The starting design was a 77-residue minibinder that lay with three of its strands against a dissimilatory sulphite reductase D domain-containing protein from Chloroflexota.

Target sequence: MSDEVTQELKDQIVEFFRKKGKMLTHRDVASGLSLDHKLCKKALTELVNAGTLEFTSFGGATFIKLPDA

Starting design: SYRLIRIKEIDVFIIKKGEVHVIIYDENDEQYARSVSASEFKEIQKNDYDVIIDNKIIHLKRGSYVLVDEKGKFKAN

A model of the two together, with the target as the first chain:
Amino acid sequence: MSDEVTQELKDQIVEFFRKKGKMLTHRDVASGLSLDHKLCKKALTELVNAGTLEFTSFGGATFIKLPDA
Amino acid sequence: SYRLIRIKEIDVFIIKKGEVHVIIYDENDEQYARSVSASEFKEIQKNDYDVIIDNKIIHLKRGSYVLVDEKGKFKAN
């Protein structure tokens, strides 16, 4: 129950990426939305698996971003 | 062009197409990441992983040291 990824949470995360307009780390997302790190990681994994978000690499680090249109 | 970092934390994202993203943080919370295939990744236990990079096994464990290159990618010693 408390660790369930809801559609409302996914929509909140996607909107956060839209407002930021740039690639972010998973820690940026958790901090920006005041999310538990375990829940955030699970939600981001589901969004990447669905193709809604994608991983990208820059400077030896891994970021997450909205796919290009 | 190589430097040694001490592993503070390891995060792993396993994506359904068999892609595994391994993210290491040093004591300054600087990120060093690589993606490997599922066949190149093994969880020994929490915070204890093996990855294969450049045909060599790298043992990733909290408190251990790992070599990173100038691009910020960790590599076999």

All structures and outcomes described here were computed from predicted interfaces, and none was measured.

On the binder's first strand, D11 and F13 met the target's helical residues H26 and K41, while F13 and I15 joined H21 of the second strand around target F55. Binder E9, Y25 and D29 gathered at target R27. The third strand ran along target G60, A61 and T62, and the binder's loop residues K16 and K71 made backbone hydrogen bonds to target N49 and G60, respectively.

The first variant combined D11T, V12Y and G72S. D11 had packed against and hydrogen-bonded to target H26 and formed a salt bridge with K41; V12 and G72 had only grazed target K41 and G60, respectively. If tested, this variant would be expected to fall far behind the starting design. It had no reliable modelled pose, and no single edit could be blamed.

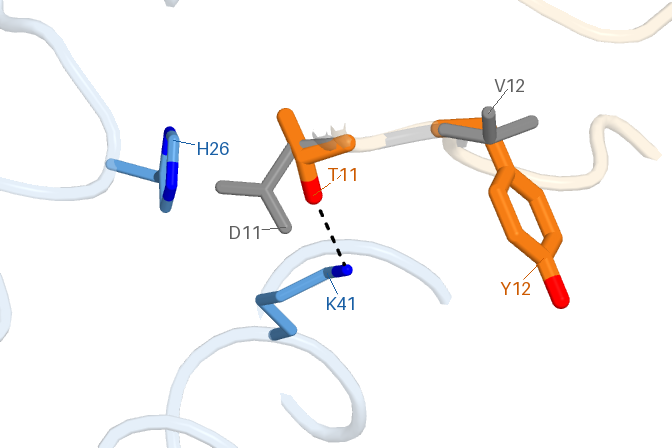
D11T and V12Y near target H26 and K41, with old side chains in gray, new ones in orange and target residues in blue. Each close-up shows one of several predicted models, with close polar atoms joined by dashes; the text counts only contacts that most of the models share.

E9M, D11L and Y32H replaced the acids paired with target R27 and K41, along with a third-strand tyrosine that brushed target G60. The variant's predicted grip loosened greatly, and its placement became uncertain. Losing two salt bridges at once may have been too costly.

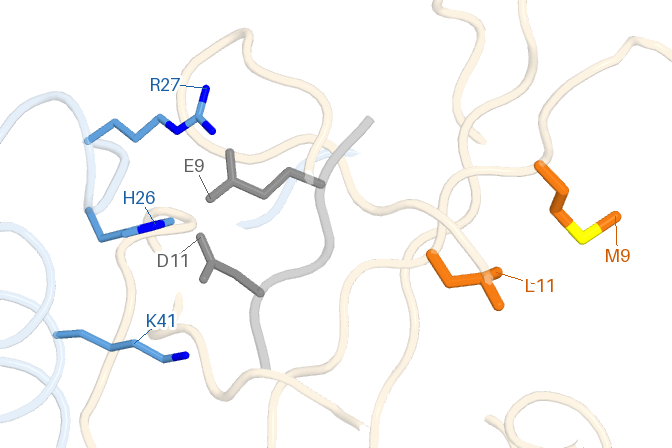
D11L and E9M, overlaid on the earlier pose, with target H26, R27 and K41.

D11Y came with two second-strand edits, I23V and Y25K. I23 had lightly touched target H26 and T62, and Y25 had rested on R27. Relative to the starting design, the predicted interaction was much weaker. No clear pose emerged, but a lysine beside the target's arginine could have introduced repulsion.

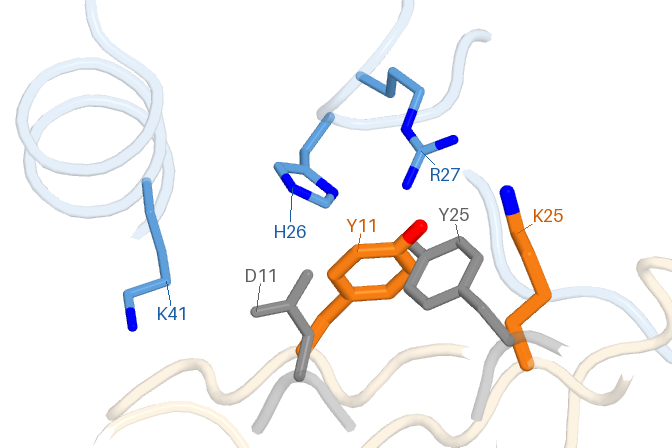
D11Y and Y25K with target H26, R27 and K41.

Q31E altered a third-strand glutamine that lay against target A61 and hydrogen-bonded to the backbone of T62. The computed outcome was strongly negative for binding, with no dependable pose. Glutamate has nearly the same shape, so the likely cause was its charge or its inability to donate a hydrogen bond.

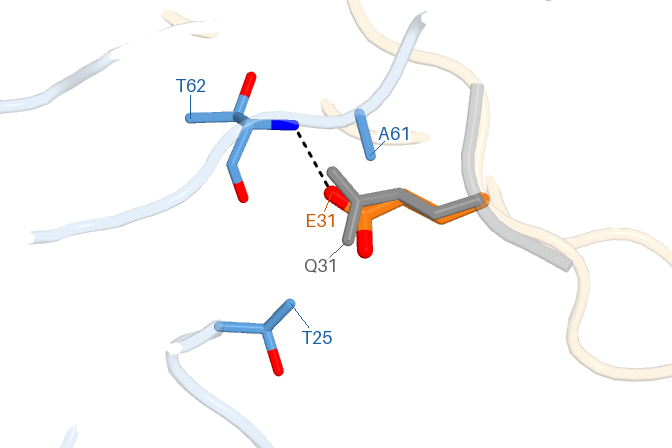
Q31E with target T25, A61 and T62.

The next variant combined I15T, Q31E and I57K. Besides the glutamine, it changed I15, which lay against target V48 and F55, and I57, on the sixth strand without steady target contact. Here predicted binding dropped sharply, and the binder could not be placed reliably. Q31E alone could have accounted for that.

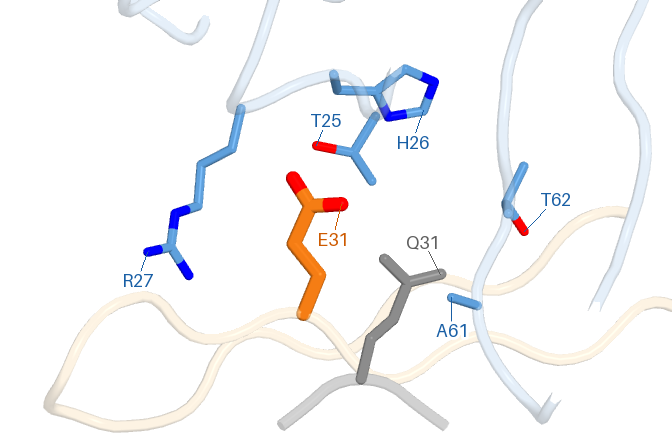
Q31E amid target T25, H26, R27, A61 and T62.

F13Y added a hydroxyl to the ring nestled among target H26, K41 and F55. In a test, it would be expected to trail the starting design badly. The model offered no trustworthy contacts; perhaps the site lacked room or a hydrogen-bonding partner for the hydroxyl.

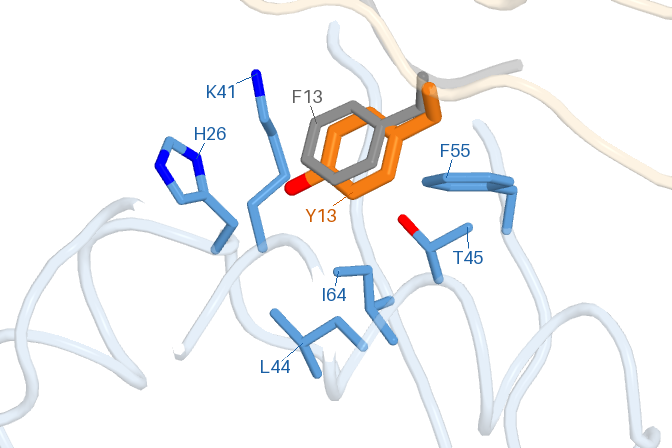
F13Y with target H26, K41, L44, T45, F55 and I64.

I15T, H21R and E70D changed both of F13's companions at target F55, plus a loop residue with no lasting contact. The modelled grip slackened severely, leaving no convincing pose. A long, charged arginine may have fitted poorly where the histidine ring had been, although that edit was not isolated.

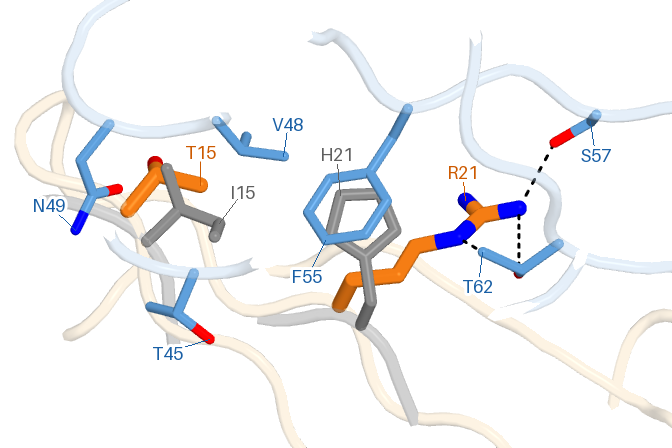
I15T and H21R with target residues including V48, N49 and F55.

D11Q replaced the aspartate at target H26 and K41 with a longer, neutral amide. Relative to the starting design, it made the predicted interaction stronger, and it was carried forward. Q11 still leaned on target H26 and formed a hydrogen bond to K41 in place of the salt bridge. Binder Y25 gained packing against target H26, as did binder Q31 against target T62. The negative charge was evidently dispensable, and glutamine may have let neighbouring residues settle closer.

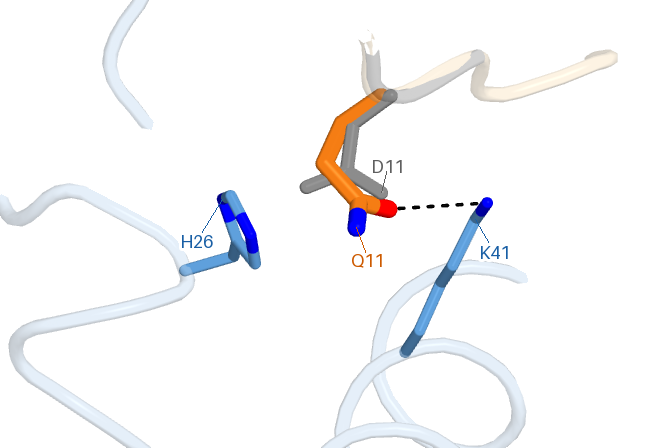
D11Q with target H26 and K41.

On this background, F13Y, H21A and Q31E altered two rings touching target F55 and the glutamine at target A61 and T62. Computed against the best design so far, the outcome was heavily unfavourable, with no settled pose. F13Y and Q31E had each been damaging alone, so little could be inferred about H21A.

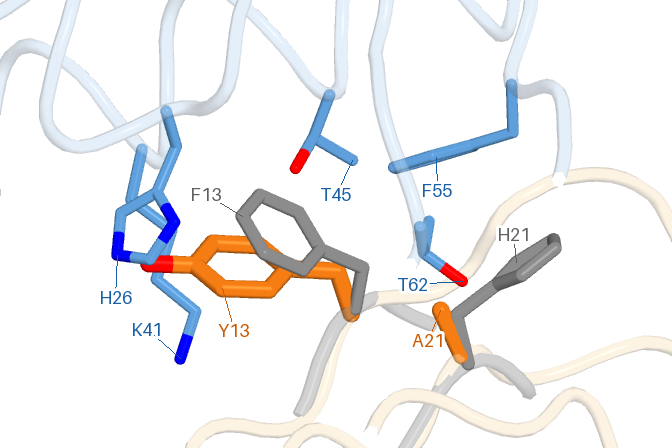
F13Y and H21A, overlaid on the earlier pose, with target H26, K41, T45, F55 and T62.

E9D, Q11I and V12I all lay on the first strand. E9 had paired with target R27, while the Q11 side chain and V12 backbone had hydrogen-bonded to target K41. Here predicted binding fell steeply, and the new contacts were unresolved. The shorter acid may have reached the arginine poorly, or isoleucine's branching near the backbone may have been awkward.

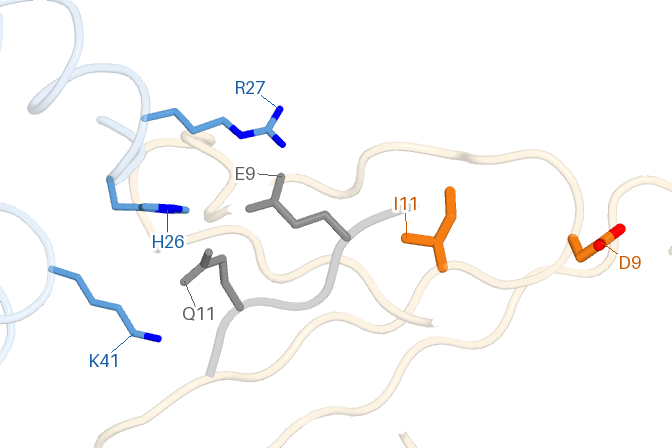
Q11I and E9D, overlaid on the earlier pose, with target H26, R27 and K41.

Q11L, I15T and A33G came next. Q11 had contacted target H26 and K41, and I15 target V48 and F55; A33, on the third strand, had touched target A61 and T62 and shared a backbone hydrogen bond with G60. If tested, this variant would be expected to come out ahead of the best design so far, and all three edits were kept.

L11 packed against target H26 and K41, plausibly because leucine suits a ring face and the hydrocarbon stem of lysine. T15 retained only target F55, G33 kept only the backbone bond, and binder Y25 lost its packing on target H26. No edit could be credited separately, but L11 and T15 had both appeared in poorly performing variants, so their effects probably depended on the accompanying edits.

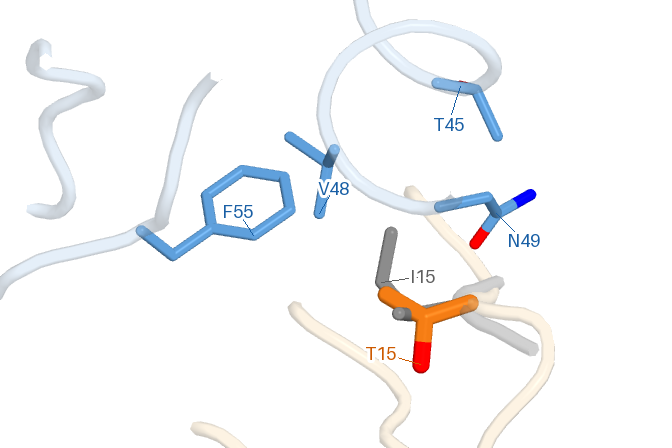
I15T with target T45, V48, N49 and F55.

E9K, D29G and Q31E replaced both acids that formed salt bridges with target R27, as well as the glutamine bonded to target T62. The predicted grip became far looser, with no credible pose. Removing the arginine's partners and placing a positive charge nearby probably compounded the effect of Q31E.

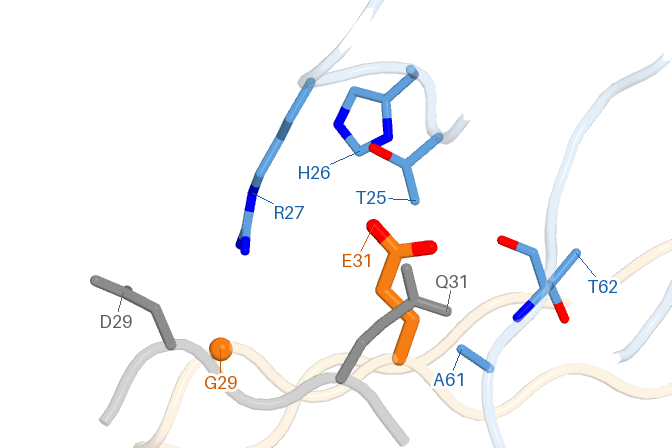
Q31E and D29G with target T25, H26, R27, A61 and T62.

H21L, G33A and I44K changed the histidine at target F55, the glycine bonded to target G60, and a fourth-strand residue without steady contact. Relative to the best design so far, the modelled interaction was far weaker and its geometry uncertain. Since alanine had occupied position 33 in earlier designs, H21L was a plausible but unproven cause.

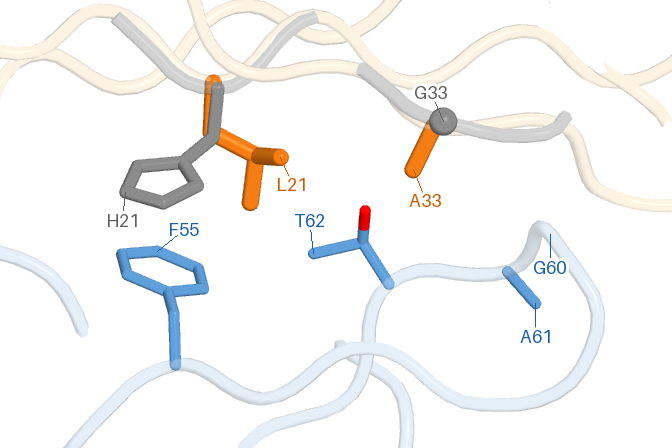
H21L and G33A, overlaid on the earlier pose, with target F55, G60, A61 and T62.

H21M alone exchanged the ring against target F55 for a flexible, nonpolar chain. The computed effect on binding was strongly negative, and no firm placement was found. Hydrophobicity apparently could not substitute for histidine's flat shape or polar nitrogens.

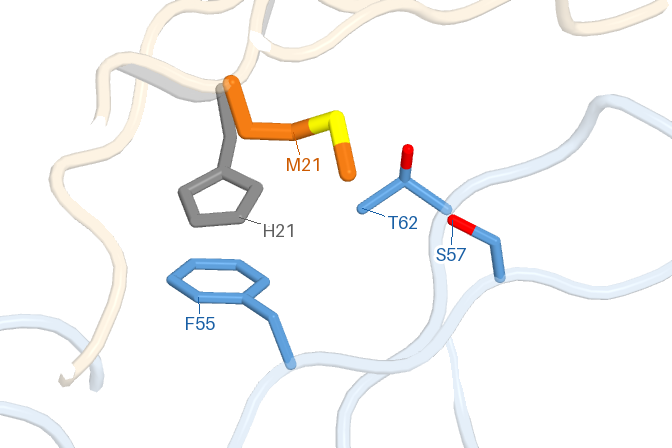
H21M, overlaid on the earlier pose, with target F55, S57 and T62.

F13E was combined with the loop edits K71Y and G72N. F13 had sat among target H26, K41 and F55, whereas both loop residues by now only skimmed the target around G60. Here the edits greatly lowered predicted binding and left the pose in doubt. Replacing a well-packed ring with a carboxylate was the likeliest reason.

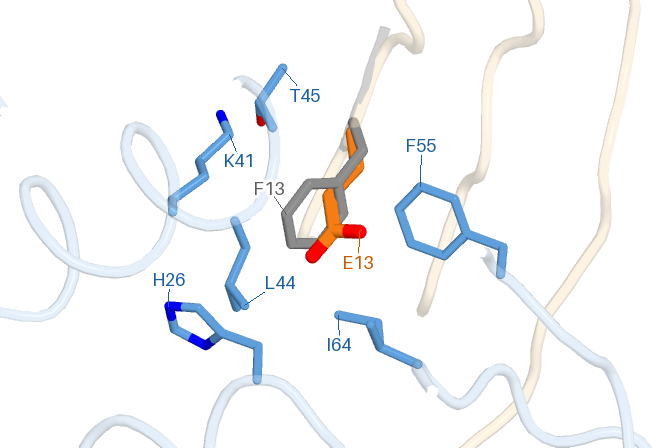
F13E with target H26, K41, L44, T45, F55 and I64.

E19K on the second strand, Q45A on the fourth and K73E in a loop changed residues that had no steady contact with the target. In a test, the variant would be expected to outperform the best design so far, and its edits were carried forward. The new residues made no steady contacts either, so contacts did not explain the gain.

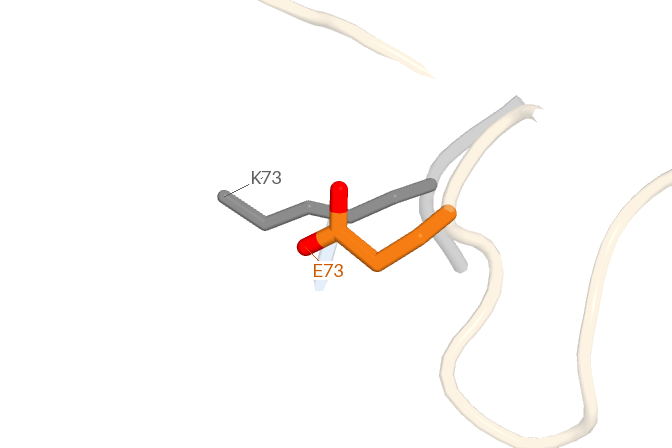
K73E, with no target residue near enough to be drawn.

F13L put a smaller, aliphatic side chain in place of the ring at target H26, K41 and F55. The computed grip weakened drastically, and the binder had no assured position. Leucine probably could not reproduce the ring's broad contact.

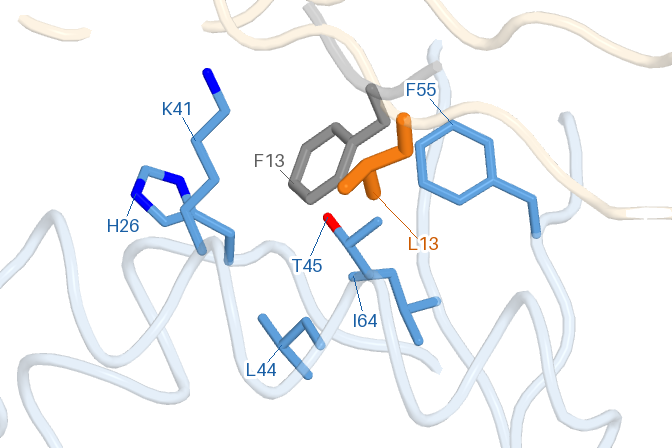
F13L with target H26, K41, L44, T45, F55 and I64.

Q31Y introduced an aromatic ring where glutamine had fitted against target A61 and T62. Relative to the best design so far, it made the predicted interaction much weaker, without a reliable pose. As with glutamate, loss of the amide's hydrogen bond to the target backbone was a likely cause, and bulk may have contributed.

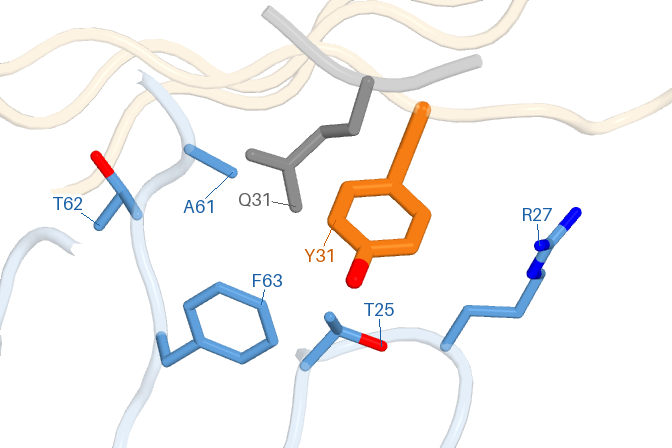
Q31Y with target T25, R27, A61, T62 and F63.

F13I substituted a branched side chain for the phenylalanine among target H26, K41 and F55. The computed outcome was strongly adverse for binding, and the contacts could not be defined. Together with the other replacements, it suggested that this site needed phenylalanine's shape as well as its nonpolar character.

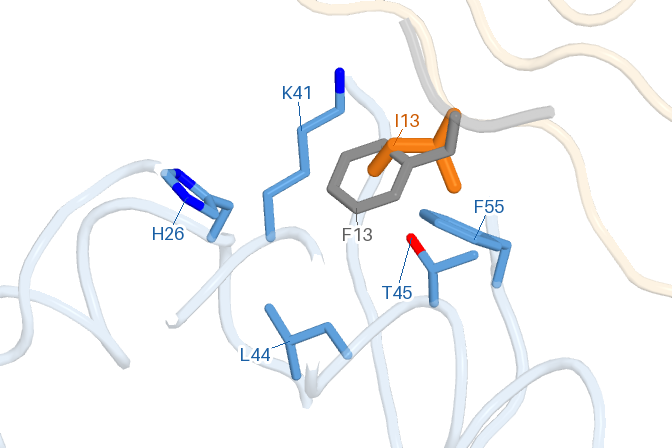
F13I, overlaid on the earlier pose, with target H26, K41, L44, T45 and F55.

The best design overall carried D11L (by way of glutamine), I15T, E19K, A33G, Q45A and K73E. Its interface was modelled with confidence, and its predicted binding was far better than that of the starting design.

Final design: SYRLIRIKEILVFITKKGKVHVIIYDENDEQYGRSVSASEFKEIAKNDYDVIIDNKIIHLKRGSYVLVDEKGEFKAN

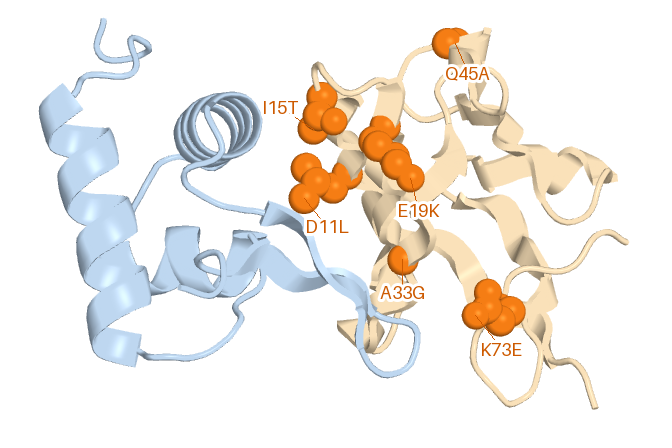
The final complex, with the target in pale blue, the binder in pale orange and side chains that differ from the start as orange spheres.

For this target, the predictions favoured phenylalanine at binder position 13, among target H26, K41 and F55; histidine at 21, against target F55; and glutamine at 31, bonded to the backbone of target T62. Every variant that replaced one of these fared far worse, so even conservative edits there appeared best avoided. Binder position 11 needed no charge: glutamine helped alone, and leucine served alongside T15 and G33.

The favoured design also kept the acids E9 and D29 and the ring of Y25 around target R27. Variants that removed them or put lysine there did poorly, though always with other edits present. Packing of binder I23 on target T62, and backbone hydrogen bonds from binder V12, K16 and G33 to target K41, N49 and G60, respectively, completed the interface that the predictions preferred.